# Side Chain Choices for a GAF Domain Minibinder

How does a small protein grip a surface that mixes greasy side chains with polar groups and positive charges? It must cover the hydrophobic parts while leaving the polar ones either a partner or access to water. That is the problem this site on a GAF domain-containing protein from Bacillaceae poses for a 77-residue minibinder.

Target sequence: MAFNNQREESTEIKEKFLAECNMLRENMQIDFVGIALQQTEGLNITWPFVSGNTTNKYKYITVRYGKGIAGKVISTGAALSIDSFPDGISGKPTEYPIMLAERLFAVYAVPINFKGMPKGALLAGMRSPIVWSDTNIKQVKQMTTEIEKLLPYYFK

Starting binder: GPSPEEEQAYDAMFDLAEAAYDVAKRRGVKVSPGRFDQLQVEFPEVGAEAVKKLIETGDLEKVAEELFDKLMKKVNS

Folding the sequences together gives this model.
């Protein structure tokens, strides 16, 4: 009985994260949305929730704190924009596996905070050129508020 | 953008990461699904050798077992 309730709550929370990804992707009319989260132990960062993916490669991505888009957003606590991948990136393209896995060209990513500390990143992505408008930026940042409400249930 | 050869190499890296995770599961080694993607970036000479062998032979399972063994040796040394 108790085991089934915990399992149902975990599934329900995962579905809510996915629903937020799907909603943002649809509302912004973009190709890809992903939520990266730092693991509770260590410095590793994964992509547990994505929308608009064309493969399952995201499941096999791990980056360290400070590396890749998610690692840089989490470590700096600052938004990161790439307009023409791989132009202008820091390091080698292989350090940005989400871009390679989903063939992303342009992204805008913002930190997701837990207990006042950046512990995740919300990424909006396109497989073609885009100029990230003030409206786009506002949509992404507003979505972090909804996602942050779910984080206590993920990090339990 | 990436050349066709670079795209082939990147796809091989992901195929190997997934297959090496399957090796880990079969051997009872507890790792995250993304561990071998991460390790190929951390030990790029090992990863590049495996990519080359996969492209040359097409034997994903054999190359993934070799990659797993080499990366685990690097991590444990």
């Amino acid at each position: 009985m108790a085991f089934n309730n915990q399992r149902e709550e975990s599934t329900e929370i995962k579905e809510k994260f996915l629903a937020e990804c799907n909603m943002l992707r649809e509302n912004m009319q973009i190709d890809f949305v992903g939520i990266a989260l730092q693991q509770t132990e260590g410095l590793n960062i994964t992509w547990p929730f994505v929308s608009g993916n064309t493969t399952n490669k995201y499941k096999y991505i791990t980056v360290r704190y400070g590396k890749g888009i998610a690692g840089k957003v989490i470590s700096t606590g600052a938004a990161l924009s790439i307009d023409s991948f791989p132009d202008g990136i820091s390091g080698k393209p292989t350090e940005y596996p989400i871009m390679l896995a989903e063939r992303l060209f342009a992204v805008y990513a913002v930190p997701i905070n837990f207990k006042g500390m950046p512990k995740g990143a919300l990424l909006a992505g396109m497989r073609s050129p885009i100029v990230w408008s003030d409206t786009n930026i506002k949509q992404v940042k507003q979505m972090t508020t909804e996602i942050e409400k779910l984080l206590p249930y993920y990090f339990k | 953008g990436p050349s066709p050869e670079e795209e082939q190499a990147y796809d091989a890296m992901f195929d190997l990461a997934e297959a090496a995770y399957d090796v880990a599961k079969r051997r009872g080694v507890k790792v995250s699904p993304g561990r071998f993607d991460q390790l190929q970036v951390e030990f790029p000479e090992v990863g590049a050798e495996a990519v080359k062998k996969l492209i040359e032979t097409g034997d994903l399972e054999k190359v993934a077992e070799e990659l797993f063994d080499k990366l685990m040796k690097k991590v444990n040394s």

Every structure and binding outcome here is computed, and none is measured. Each variant is compared with the reference, the best design so far, and a substitution is carried forward only if it improves on it.

## G34S

Problem: Binder loop residue G34 lightly brushes target K59, Y60, I61 and T62. What happens with serine?

Solution: The variant is predicted to bind more weakly. It has no reliable pose, so the cause is uncertain, but the loop may need glycine's small size or backbone freedom.

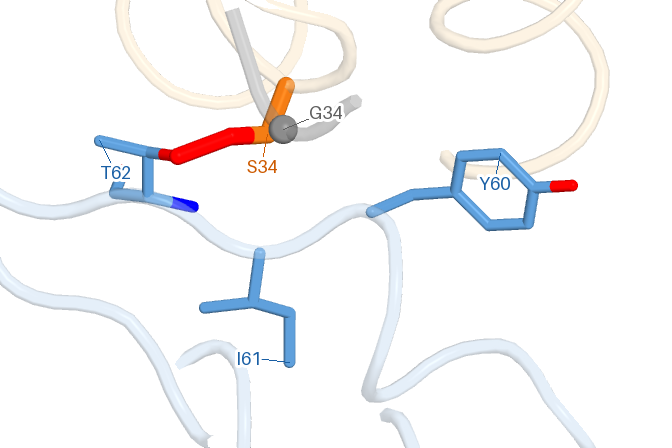
G34S beside target Y60, I61 and T62, with the old side chain gray, the new one orange and target residues blue. Only one of the repeated predictions is pictured each time, with dashes for its possible hydrogen bonds; the discussion ignores those that don't recur across predictions.

## F14Y

Problem: F14, in the binder's first helix, nestles among target K57, I61, P97, L100 and A101. What does tyrosine's added hydroxyl do?

Solution: The modelled interaction gets weaker, and the binder's placement becomes uncertain. This largely hydrophobic pocket probably offers little compensation for burying a polar group.

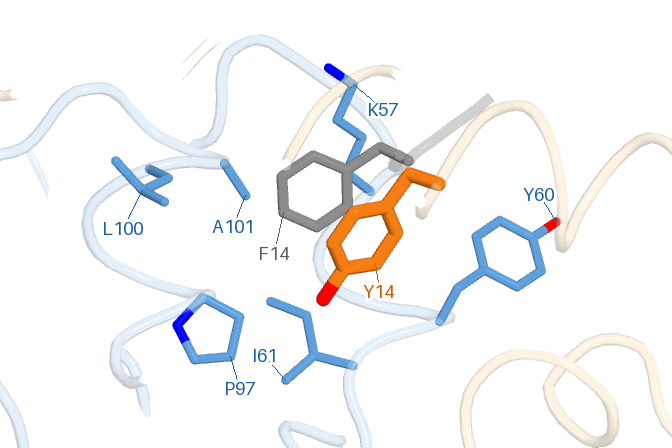
F14Y among target K57, I61, P97, L100 and A101.

## P33F

Problem: Binder loop residue P33 rests against target Y60. How does phenylalanine compare?

Solution: It comes out behind in the prediction, with no dependable pose. Aromatic rings can stack, but proline's restraint on the backbone may matter more.

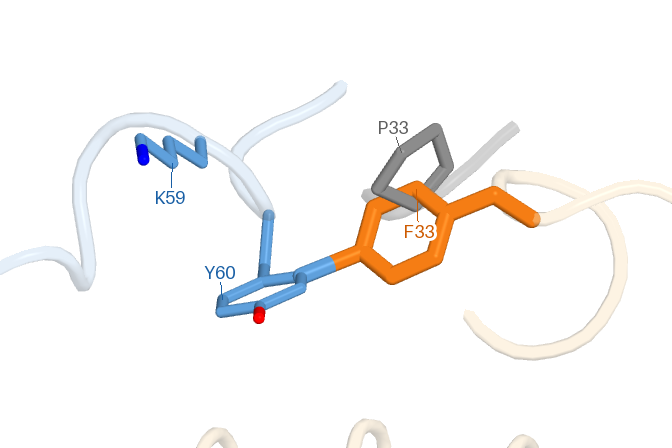
P33F near target K59 and Y60.

## E42K

Problem: E42, in the binder's second helix, lies against target R64 and forms a salt bridge with it. What follows when lysine reverses the charge?

Solution: Predicted binding is about the same, and the reference keeps E42. Lysine makes no lasting target contact, which suggests that the bridge contributes little.

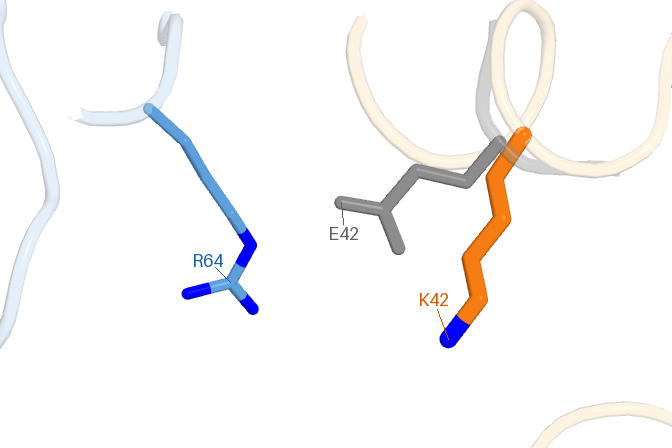
E42K beside target R64.

## G34W

Problem: Binder G34 only skims the target stretch from K59 to T62. How does tryptophan, the largest side chain, fare here?

Solution: Weaker binding is predicted, and no convincing pose emerges. As with serine, crowding or loop strain could be responsible.

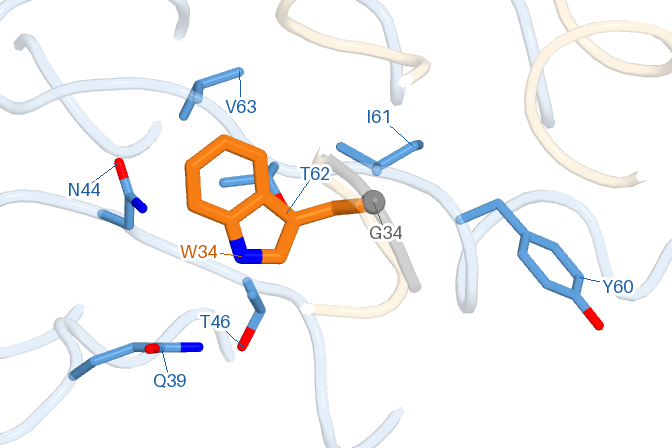
G34W laid onto the reference pose, near target Q39, N44, T46 and Y60 through V63.

## P33V

Problem: Binder P33 meets target Y60 with a compact hydrocarbon ring. What about the similarly sized valine?

Solution: The modelled interaction weakens, leaving the pose in doubt. Similar size and greasiness are apparently not enough, perhaps because valine lacks the backbone ring.

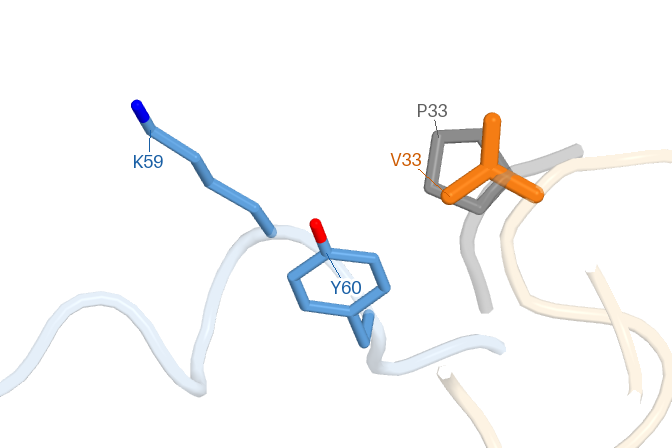
P33V near target K59 and Y60.

## E42Y

Problem: Binder E42 pairs with target R64. What does a neutral, aromatic tyrosine do in its place?

Solution: This variant falls behind in the prediction and cannot be placed reliably. Since lysine also gives up the salt bridge and is tolerated, the ring's bulk is a likelier cause than the lost charge.

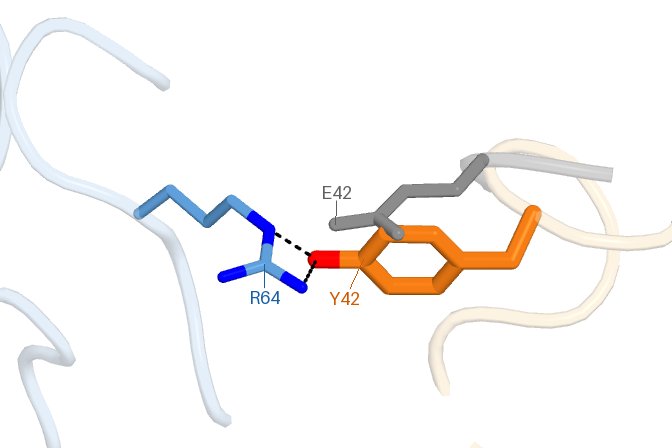
E42Y beside target R64.

## P33L

Problem: Leucine is longer and more flexible than binder P33, which leans on target Y60. How does that exchange go?

Solution: The binder is predicted to hold more weakly, with no trustworthy pose. Together, phenylalanine, valine and leucine suggest that proline helps shape this loop.

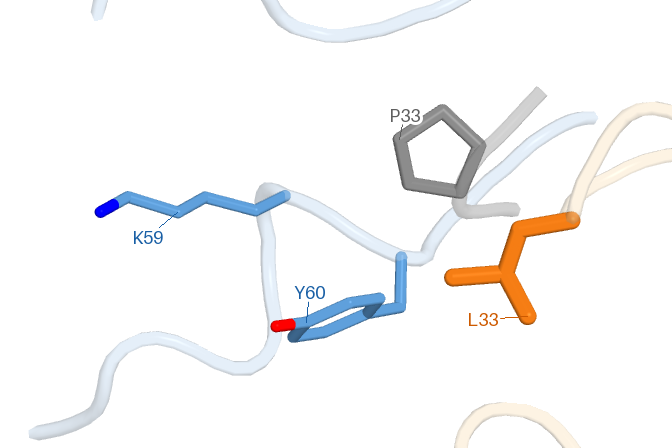
P33L near target K59 and Y60.

## Y10R

Problem: Y10, in the binder's first helix, lies across target T94 and L100. What changes with arginine?

Solution: The modelled interaction gets weaker, and the arrangement of the complex is unclear. Arginine probably covers this patch less well, and its charge may be unwelcome near target K57 and R103.

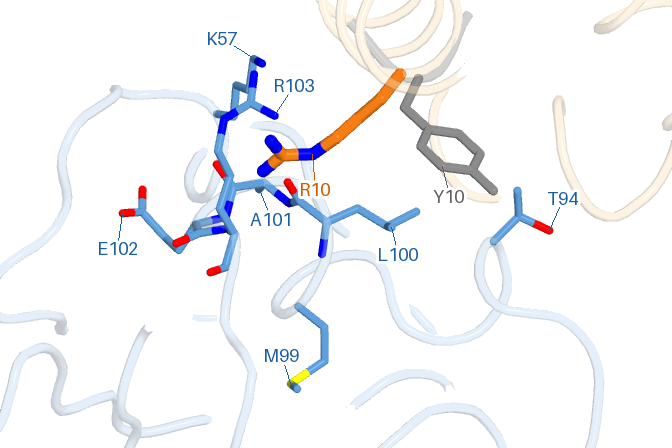
Y10R laid onto the reference pose, with target K57, T94, L100 and R103.

## F14W

Problem: Binder F14 sits between target K57, I61, P97, L100 and A101. How does tryptophan's double ring compare?

Solution: Tryptophan comes out behind in the prediction, without a well-defined pose. Both it and tyrosine add size and polarity, so the pocket seems to suit a plain phenyl ring.

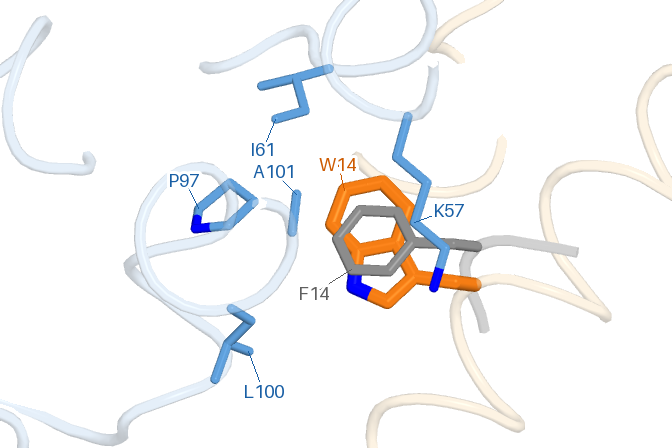
F14W among target K57, I61, P97, L100 and A101.

## S32L

Problem: Binder loop residue S32 just grazes target T62. What does a larger, nonpolar leucine do?

Solution: The variant is predicted to bind far more tightly and becomes the reference. L32 settles against target Q39 and N44, while binder V41 gains contact with target T94. Leucine probably covers surface beyond serine's reach, since even polar residues offer carbon atoms and flat amide faces for packing.

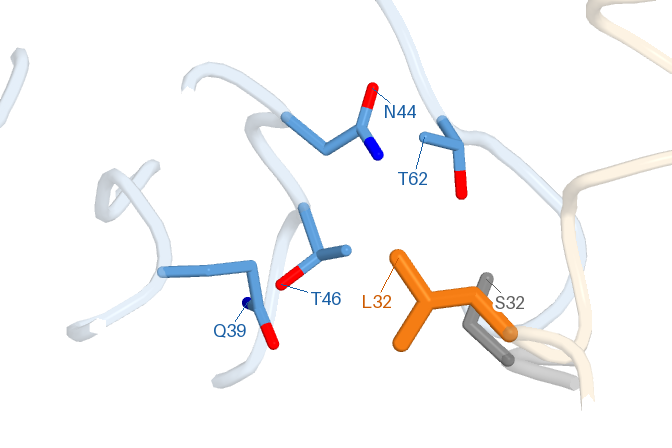
S32L with target Q39, N44, T46 and T62.

## G34H

Problem: With L32 in place, binder G34 still brushes target K59 through T62. How does histidine fare in this setting?

Solution: The modelled interaction gets much weaker, and the pose is unresolved. The apparent need for glycine persists in the altered loop.

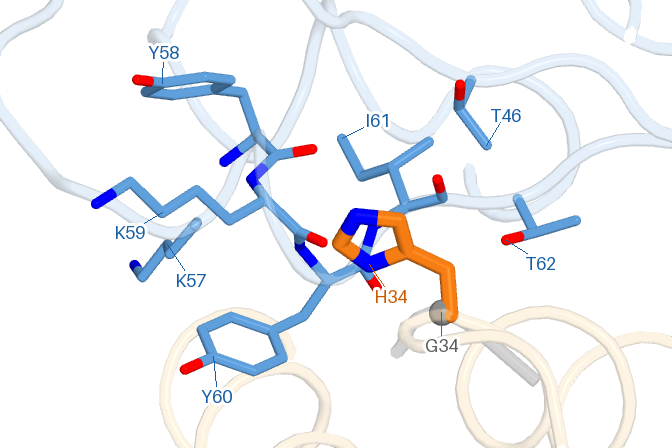
G34H laid onto the reference pose, near target T46 and K57 through T62.

## D22H

Problem: D22, in the binder's first helix, has no consistent contact with the target. Does histidine change anything?

Solution: It comes out ahead in the prediction, making S32L+D22H the reference. H22 only grazes target Y60, which hardly explains the gain. Removing a negative charge near binder E18 might contribute.

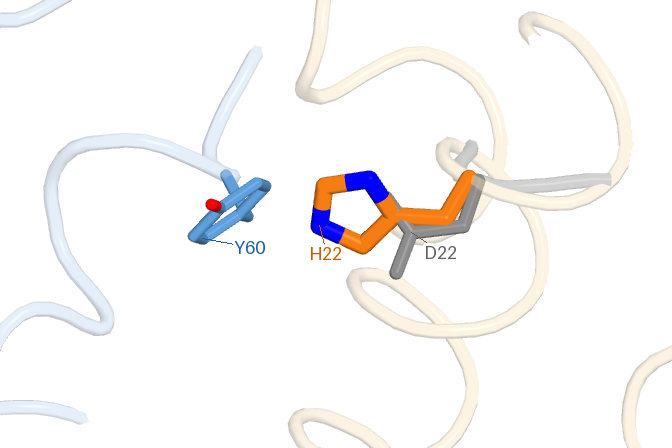
D22H near target Y60.

## G34I

Problem: What happens when branched, hydrophobic isoleucine replaces binder G34, with its light contacts to target K59 through T62?

Solution: Much weaker binding is predicted. The binder shifts, and I34 merely brushes target T62. Binder R35 now meets target T62 and R64, and binder F36 meets target I61, but the loop loses its packing against target Q39, N44 and Y60. Making room for a side chain seems to dislodge the neighboring L32 and P33.

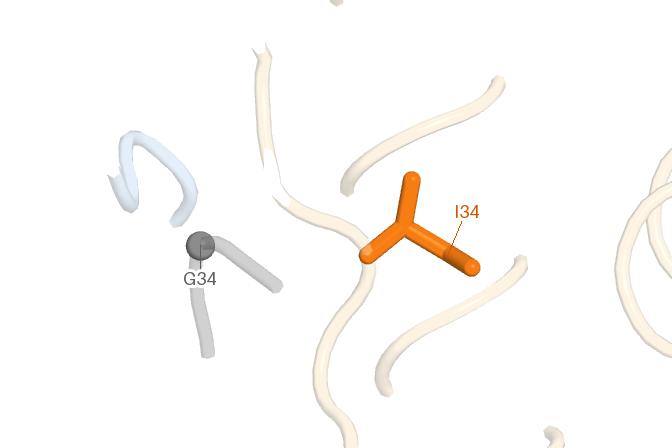
G34I with the reference binder laid onto the variant's pose.

## V41I

Problem: V41, in the binder's second helix, rests on target T94. What does isoleucine's extra carbon do?

Solution: The variant lands behind the reference in the prediction. I41 still meets target T94, so the contacts leave this unexplained, though valine may simply fit better.

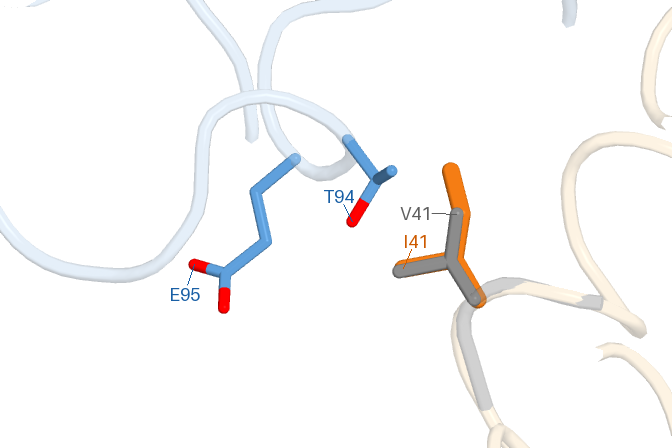
V41I beside target T94 and E95.

## R35K

Problem: R35, in the binder's second helix, sits near target R64, another positive charge. How does lysine compare?

Solution: The modelled interaction is essentially unchanged, so R35 stays. K35 remains near target R64, while binder D37 and E42 gain packing against target I61 and R64, respectively. Keeping the charge presumably preserves any repulsion.

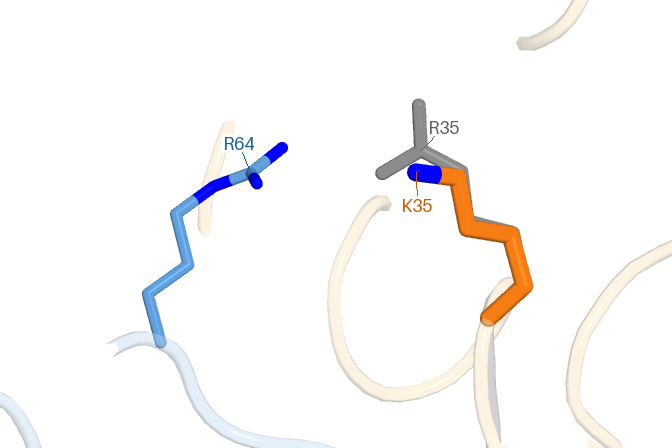
R35K near target R64.

## D37Y

Problem: D37, in the binder's second helix, makes glancing contact with target Y60, I61, T62 and P97. What happens with tyrosine?

Solution: The variant is predicted to bind more tightly, and the substitution is kept. Y37 lies against target P97 and hydrogen bonds to the backbone of target T94. Tyrosine likely suits this spot because its ring covers nonpolar surface while its hydroxyl finds a polar partner.

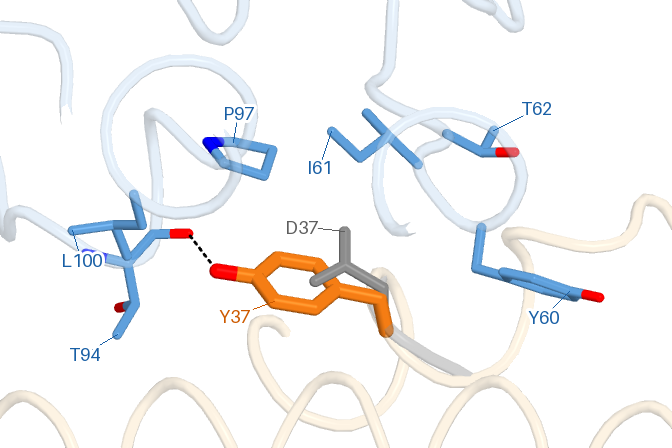
D37Y with target Y60, I61, T62, T94, P97 and L100.

## S32L+D22H+D37Y

The best design in the series is S32L+D22H+D37Y. It is predicted to bind far more tightly than the start, with a confidently modelled interface.

Final binder: GPSPEEEQAYDAMFDLAEAAYHVAKRRGVKVLPGRFYQLQVEFPEVGAEAVKKLIETGDLEKVAEELFDKLMKKVNS

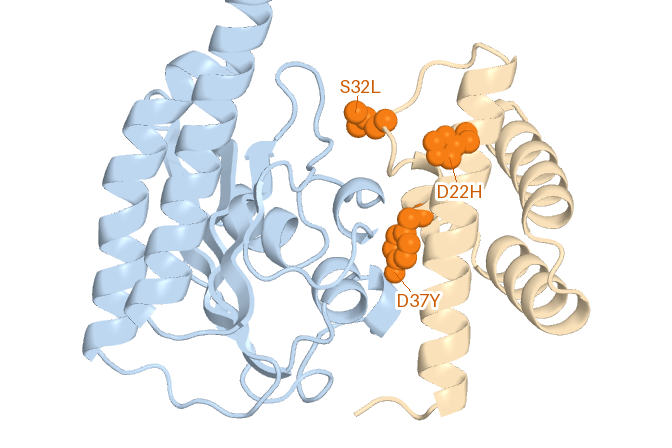
The final complex, with the target pale blue, the binder pale orange and side chains that differ from the start as orange spheres.

## What this target wants from a binder

On the binder's first helix, the predictions favor phenylalanine at 14, in the pocket around target I61, P97 and L100, and tyrosine at 10, over target T94 and L100. Around them, binder E7 and D11 form salt bridges with target R103 and K57, binder M13 meets target T94, and binder E18 and Y21 meet target Y60, though no variant tests these contacts.

In the binder's loop, they favor hydrophobic leucine at 32, proline at 33 and glycine at 34. On the second helix, they favor tyrosine at 37 and compact valine at 41, alongside the untested Q38, which hydrogen bonds to target N44. Histidine at binder position 22 helps for unclear reasons, while 35 and 42 tolerate lysine.

The predictions argue against adding a side chain at binder position 34, trading P33 for other hydrophobic residues, enlarging F14 or V41, and placing arginine at 10 or tyrosine at 42. Added bulk is favored where it reaches new target surface and leaves the existing fit intact.